A proline, flanked by threonine and phenylalanine, sits in a loop just past a helix of the target, an Asp23 family protein from Anoxybacillus. The binder, an antibody Fv, is modelled against this loop and nearby helices. All structures and changes in binding here come from computation, not experiment.

Target: MRRYDAACATVATVVMMCLKERLEVVSEESTVDVQFRGLDRCTVTIALVMKSSAPVVSVCKEVQKEIVEEIRILTPFIVEHVHLIVKKLILEKTNA

Starting Fv: VH: EVQLVESGGGLVQPDGSLRLSCAVSGYSVYAFYSWNWIRQTPGKGLEWVASVNGVGQLYYNPSVKGRITISRDGSKNTFYLQMNSLRAEDTAVYYCAKFDLIDFIWLSGVWGQGTLVTVSS VL: DIQLTQSPSSLSASVGDRVTITCRASKSIRLKGINFLNWYQQKPGRAPKLLIYAASSLQSGVPSRFSGSGSGTHFTLTISSLQPEDFATYYCQQAYGHLFTFGQGTKVEIK

Numbering is sequential along each chain. Binder residues are marked heavy or light; the rest are the target's. Each variant is compared with the parent sequence, the best so far, and its swaps are kept only where stated.

Problem: Would the binder bind better or worse after light L31P?

Solution: Worse, by prediction. Light Leu31, in CDR-L1, lies against the target's Glu70, Ile73 and Leu74. The variant cannot be placed reliably, perhaps because proline shortens that reach and constrains the loop.

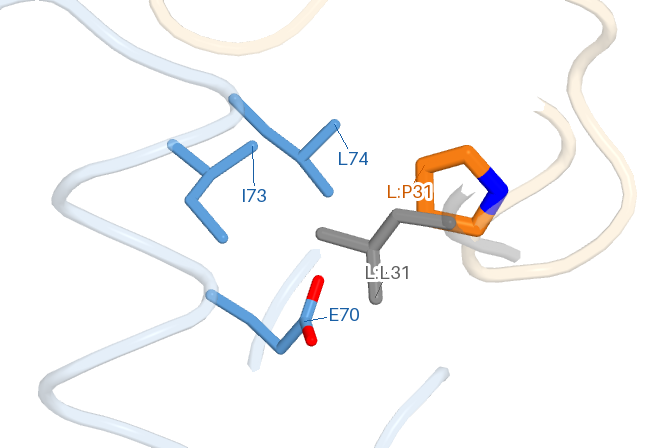
Light L31P beside Glu70, Ile73 and Leu74, with the old side chain gray, the new orange and target residues blue. Here and below, any dashes link polar atoms that lie close in one sampled model; the text counts only contacts that most of the models share.

Problem: Would trading the parent sequence for light F36H improve our hit?

Solution: No, the predicted change is lateral. Light Phe36 rests on Leu74, which histidine only grazes. A smaller, more polar ring seems tolerable here.

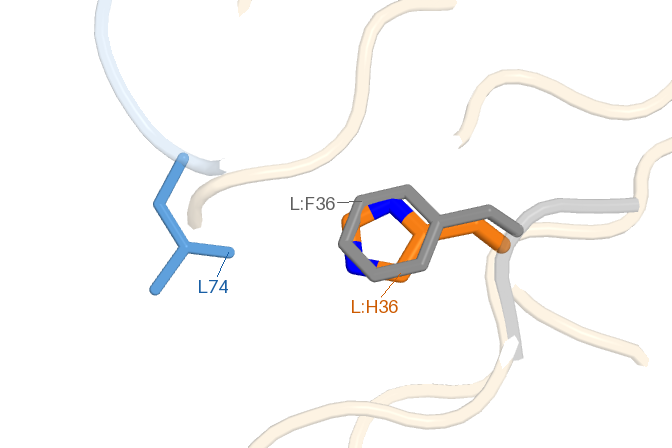
Light F36H beside Leu74.

Problem: Would you expect light L31I to help engage the target?

Solution: No, it should hinder engagement. Isoleucine is as hydrophobic as leucine, yet the pose becomes uncertain. Its branch near the backbone may fit Ile73 and Leu74 poorly, suggesting that shape matters.

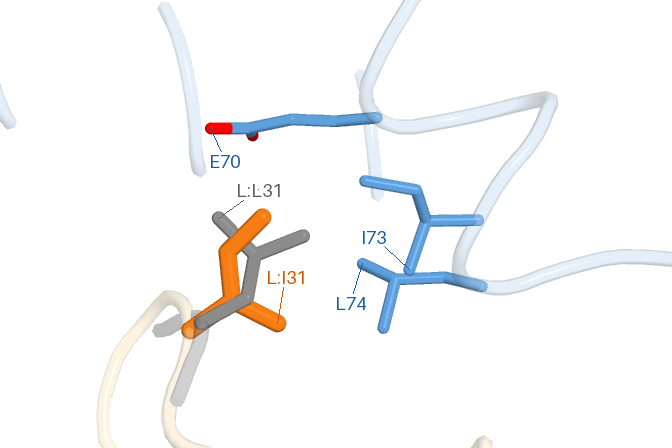
Light L31I beside Glu70, Ile73 and Leu74.

Problem: Is the light Y96R variant expected to keep, gain or lose binding?

Solution: It is likely to lose binding. Light Tyr96, in CDR-L3, covers Ile73, and with arginine no dependable pose emerges. A charge plausibly suits that hydrophobic partner badly.

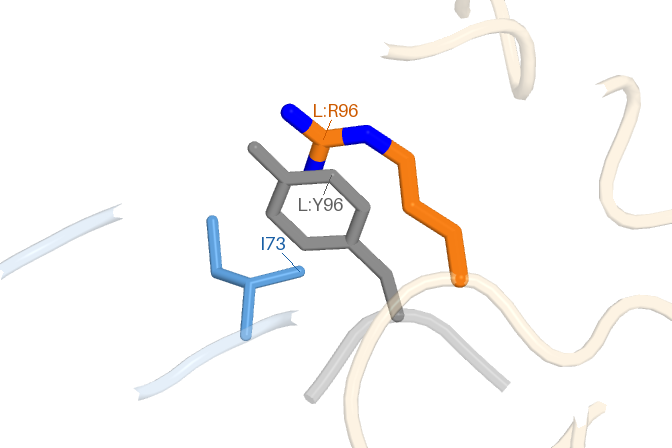
Light Y96R beside Ile73.

Problem: Is light Y96E an upgrade?

Solution: No, a predicted downgrade, again without a trustworthy pose. Since both charges fare worse, the contact with Ile73 probably calls for an uncharged side chain.

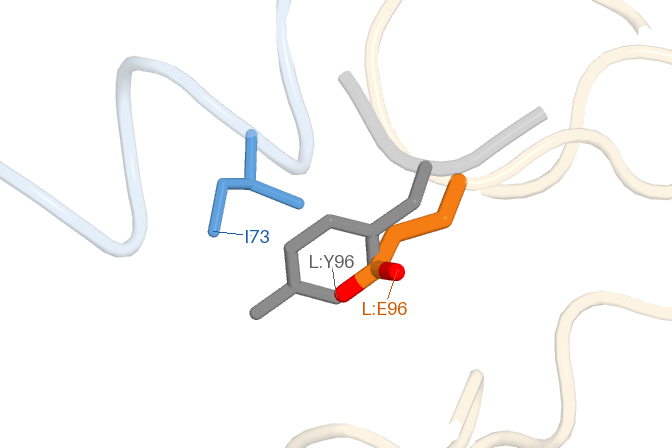
Light Y96E beside Ile73.

Problem: Are heavy L101D, heavy F104D and light L31H together expected to increase affinity?

Solution: No, a large decrease is expected. In CDR-H3, heavy Leu101 skims Pro76 and heavy Phe104 lies against Val14 and Leu74. Aspartates would bring charge to these nonpolar surfaces, but light Leu31 also goes, so no single swap can be blamed for the unresolved pose.

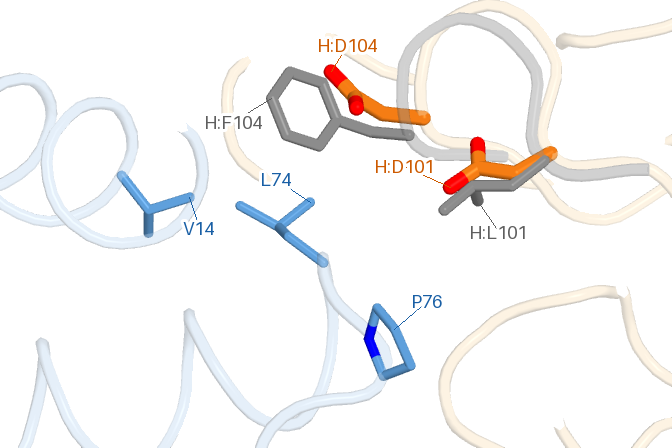
Heavy F104D and L101D laid onto the earlier design's pose, near Val14, Leu74 and Pro76.

Problem: Would the binder bind better or worse after heavy V55T?

Solution: Better, the prediction says. Threonine keeps valine's contacts from CDR-H2 to Leu39 and Asp40, while heavy Gln57 gains one with Ile78. A similar shape bearing a hydroxyl may suit this partly polar loop. This variant becomes the parent sequence.

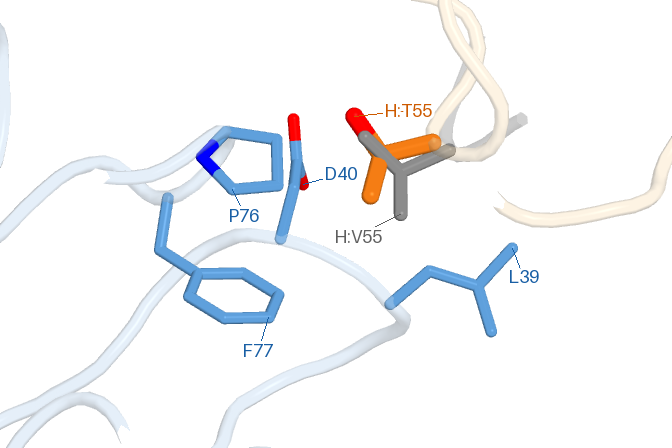
Heavy V55T near Leu39, Asp40, Pro76 and Phe77.

Problem: Would adopting heavy T55V, light L31V and light Y96L improve our hit?

Solution: No, a large setback is predicted, with no reliable pose. The variant undoes the gain beside Leu39 and Asp40 and shrinks two side chains touching Ile73. Light Val31 may share isoleucine's shape problem, though it is not isolated.

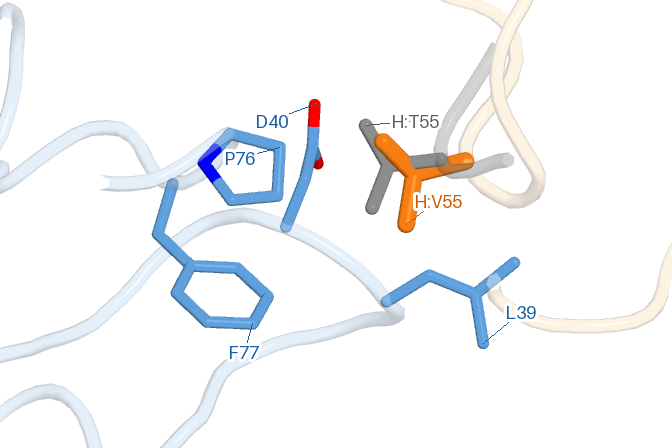
Heavy T55V near Leu39, Asp40, Pro76 and Phe77.

Problem: Would you expect heavy A31L, light L31V and light Y96K to help engagement?

Solution: No, they should hinder it severely, and the pose is undetermined. Heavy Ala31 only brushes Arg3 in the parent sequence. The light swaps are likelier culprits, since they replace the leucine and put charge beside Ile73, both troublesome earlier.

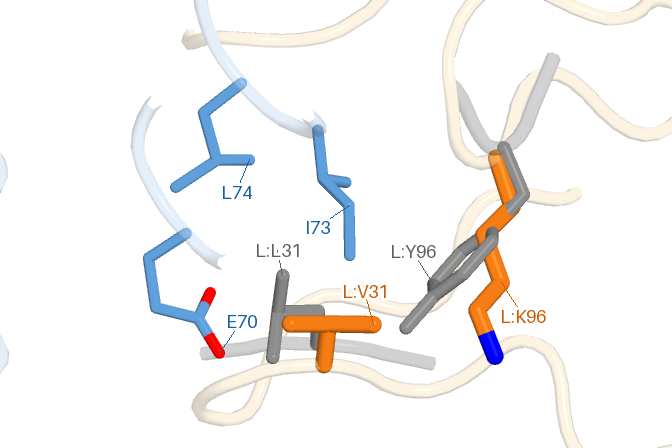
Light L31V and Y96K beside Glu70, Ile73 and Leu74.

Problem: Is a variant with heavy F32L, heavy Q57R and light Y96L expected to keep, gain or lose binding?

Solution: It is likely to keep it. Heavy Leu32 retains Arg3 but loses Phe77. Heavy Arg57 still touches Ile78, but gives up hydrogen bonds to Asp40 and the Pro76 backbone and approaches the like-charged Arg41. Light Leu96 hardly reaches Ile73. Elsewhere, heavy Phe104 gains Thr13 and light Lys32 loses its salt bridge to Glu70. These contacts do not readily explain the even result.

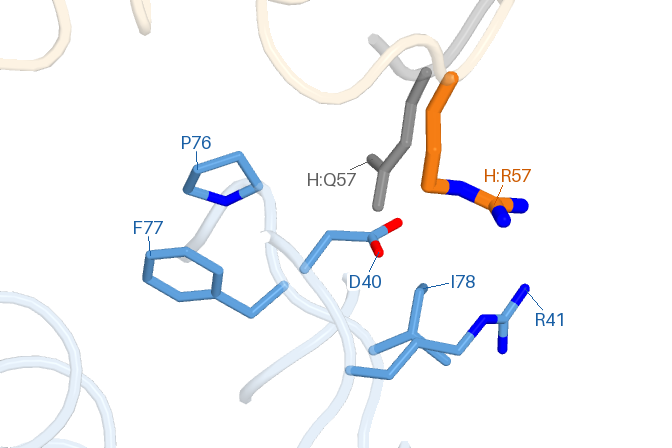
Heavy Q57R near Asp40, Arg41, Pro76, Phe77 and Ile78.

Problem: Is heavy L101V an upgrade?

Solution: No, more of a predicted sidegrade. Leucine's faint contacts with Leu74 and Pro76 disappear, while heavy Thr55 picks up Pro76. The lost contacts apparently contribute little.

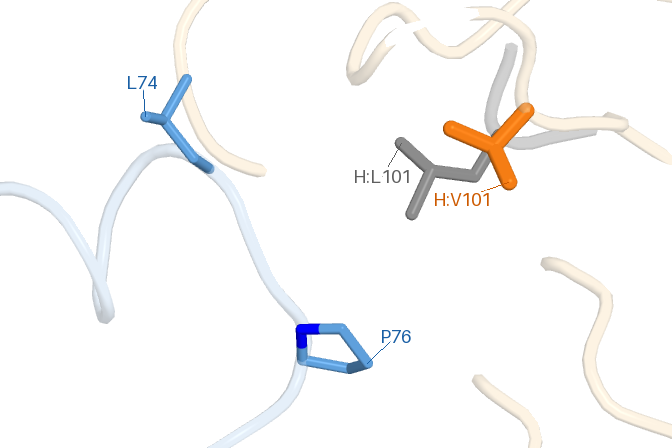
Heavy L101V near Leu74 and Pro76.

Problem: Is heavy N53Q expected to increase affinity?

Solution: Yes, an increase is expected. Both amides merely graze Pro76, so the benefit may be indirect: heavy Leu101 now settles against Pro76, and heavy Phe32 exchanges Phe77 for Leu39. This variant becomes the parent sequence.

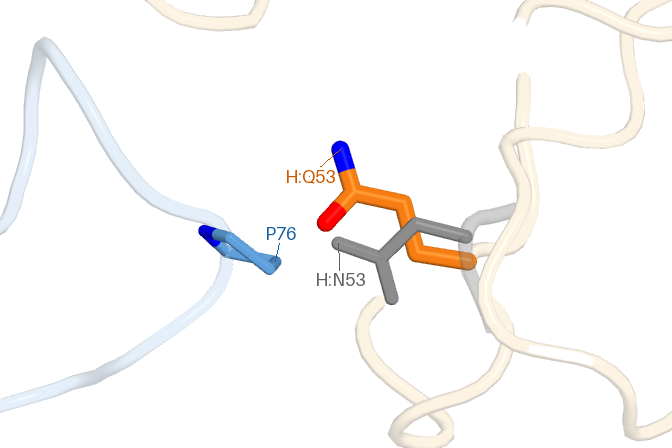
Heavy N53Q beside Pro76.

Problem: Would the binder bind better or worse after heavy V29S, heavy Q57R and light K32R?

Solution: Better, as modelled. Light Arg32 keeps lysine's contacts with Met17 and Cys18 and its salt bridges to Glu21 and Glu70, and adds a bridge to Glu66. Arginine's broad charged tip plausibly suits this acidic cluster. Heavy Arg57 trades glutamine's hydrogen bonds for a salt bridge to Asp40, still touching Ile78 and lying near Arg41.

Heavy position 29 makes no lasting contact either way. Nearby, heavy Ala31 gains Phe77, and heavy Phe32 leaves Leu39 for Ala6 and Thr10. No swap earns sole credit, and all three enter the parent sequence.

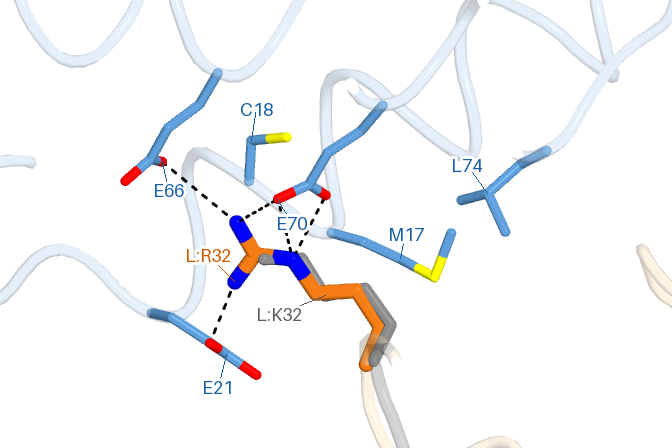
Light K32R among Met17, Cys18, Glu21, Glu66, Glu70 and Leu74.

Problem: Would adopting heavy T55V, light Y96P and light G97Q improve our hit?

Solution: No, the predicted setback is large. Heavy Val55 keeps Asp40 but loses Leu39, and light Pro96 lets go of Ile73. Light Gln97 meets Ile73 more fully than glycine does, apparently without compensating. Adding proline and removing glycine may also distort CDR-L3.

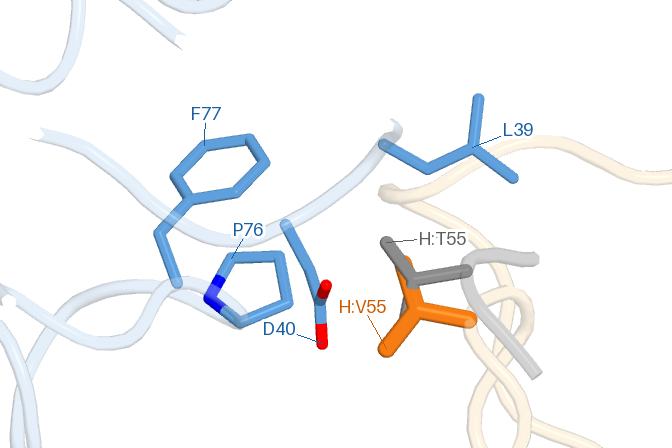
Heavy T55V near Leu39, Asp40, Pro76 and Phe77.

Problem: Would you expect heavy Y30L, heavy F32R and light F36T to help engagement?

Solution: No, they should hinder it greatly. Three rings go at once: heavy Tyr30 from Tyr4 and Leu39, heavy Phe32 from Ala6, Thr10, Pro76 and Phe77, and light Phe36 from Leu74. Losing so much nonpolar contact may explain why no convincing pose remains.

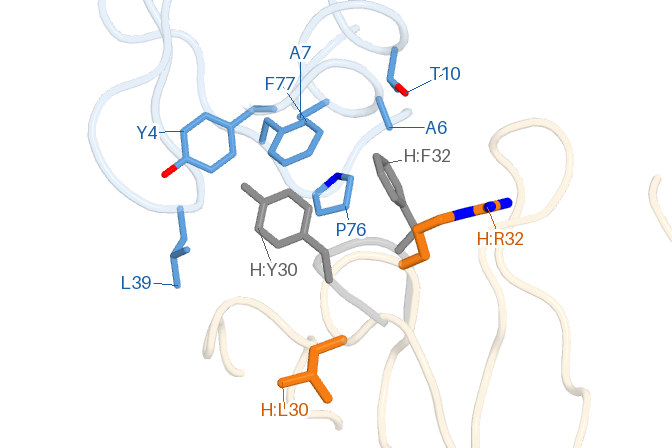
Heavy F32R and Y30L laid onto the earlier design's pose, near Tyr4, Ala6, Thr10, Leu39, Pro76 and Phe77.

Problem: Is the heavy Q53W variant expected to keep, gain or lose binding?

Solution: It is likely to lose a great deal. Tryptophan presses against Pro76, which glutamine only skims, but light His98 loses its hydrogen bonds to the backbone of Arg72 and Thr75, and light Arg32 loses Met17. The bulky ring probably pushes the target out of register with the light chain.

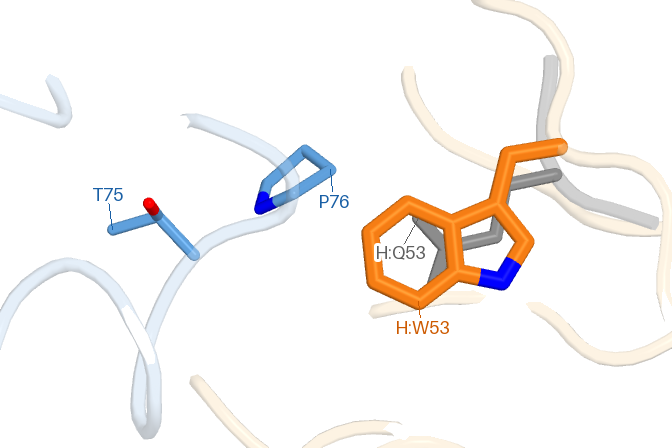
Heavy Q53W beside Thr75 and Pro76.

Problem: Is the combination of heavy F104E, light R32Q and light F36I an upgrade?

Solution: No, a steep predicted downgrade, with an uncertain pose. Glutamate replaces a ring touching Thr13, Val14, Met17 and Leu74, glutamine cannot form arginine's salt bridges, and isoleucine changes the cover over Leu74. Any of these could contribute.

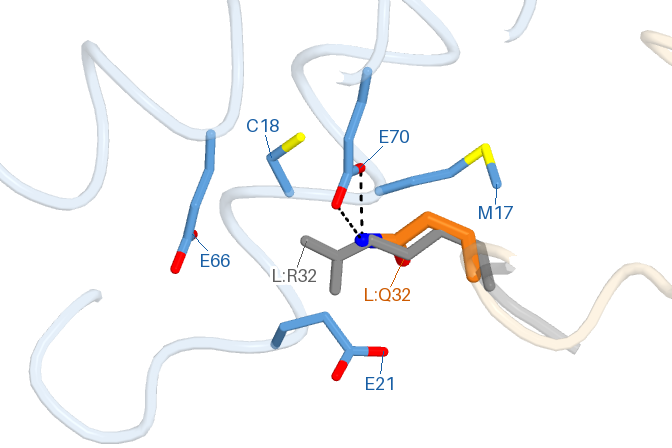
Light R32Q near Met17, Cys18, Glu21, Glu66 and Glu70.

Problem: Is heavy I102V expected to increase affinity?

Solution: No, no change is expected. Neither residue holds a contact with the target, so trimming one carbon probably matters little.

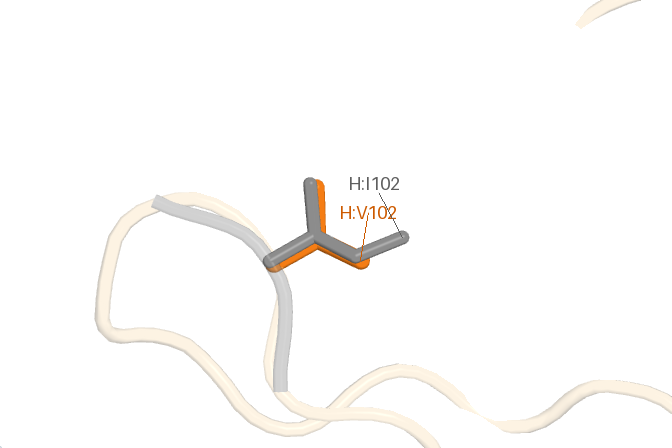
Heavy I102V, with no target residue close enough to draw.

The best design carries heavy V29S, N53Q, V55T and Q57R with light K32R. It is predicted to bind far better than the start, with a confidently modelled interface.

Final Fv: VH: EVQLVESGGGLVQPDGSLRLSCAVSGYSSYAFYSWNWIRQTPGKGLEWVASVQGTGRLYYNPSVKGRITISRDGSKNTFYLQMNSLRAEDTAVYYCAKFDLIDFIWLSGVWGQGTLVTVSS VL: DIQLTQSPSSLSASVGDRVTITCRASKSIRLRGINFLNWYQQKPGRAPKLLIYAASSLQSGVPSRFSGSGSGTHFTLTISSLQPEDFATYYCQQAYGHLFTFGQGTKVEIK

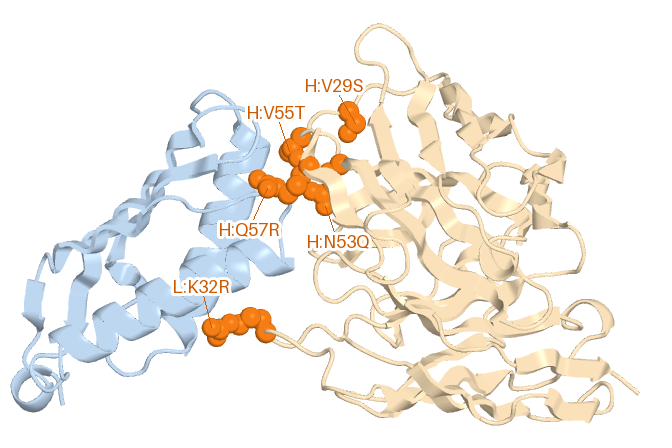
The final complex, target pale blue and binder pale orange, with side chains that differ from the start as orange spheres.

The predictions favor hydrophobic cover for the target's helices: leucine at light 31 against Ile73 and Leu74, and an uncharged residue such as tyrosine at light 96. The best design also keeps rings at heavy 104, light 36, heavy 30 and heavy 32, though the heavy rings are only ever replaced in combinations. Around this cover, it places arginine at light 32 among Glu21, Glu66 and Glu70, arginine at heavy 57 beside Asp40, and light His98 against the target's backbone. Threonine is preferred at heavy 55 and glutamine at heavy 53, while heavy 101 and 102 tolerate valine.

The predictions argue against proline or early branching at light 31, charge at light 96, tryptophan's bulk at heavy 53 and, less certainly, acids at heavy 104.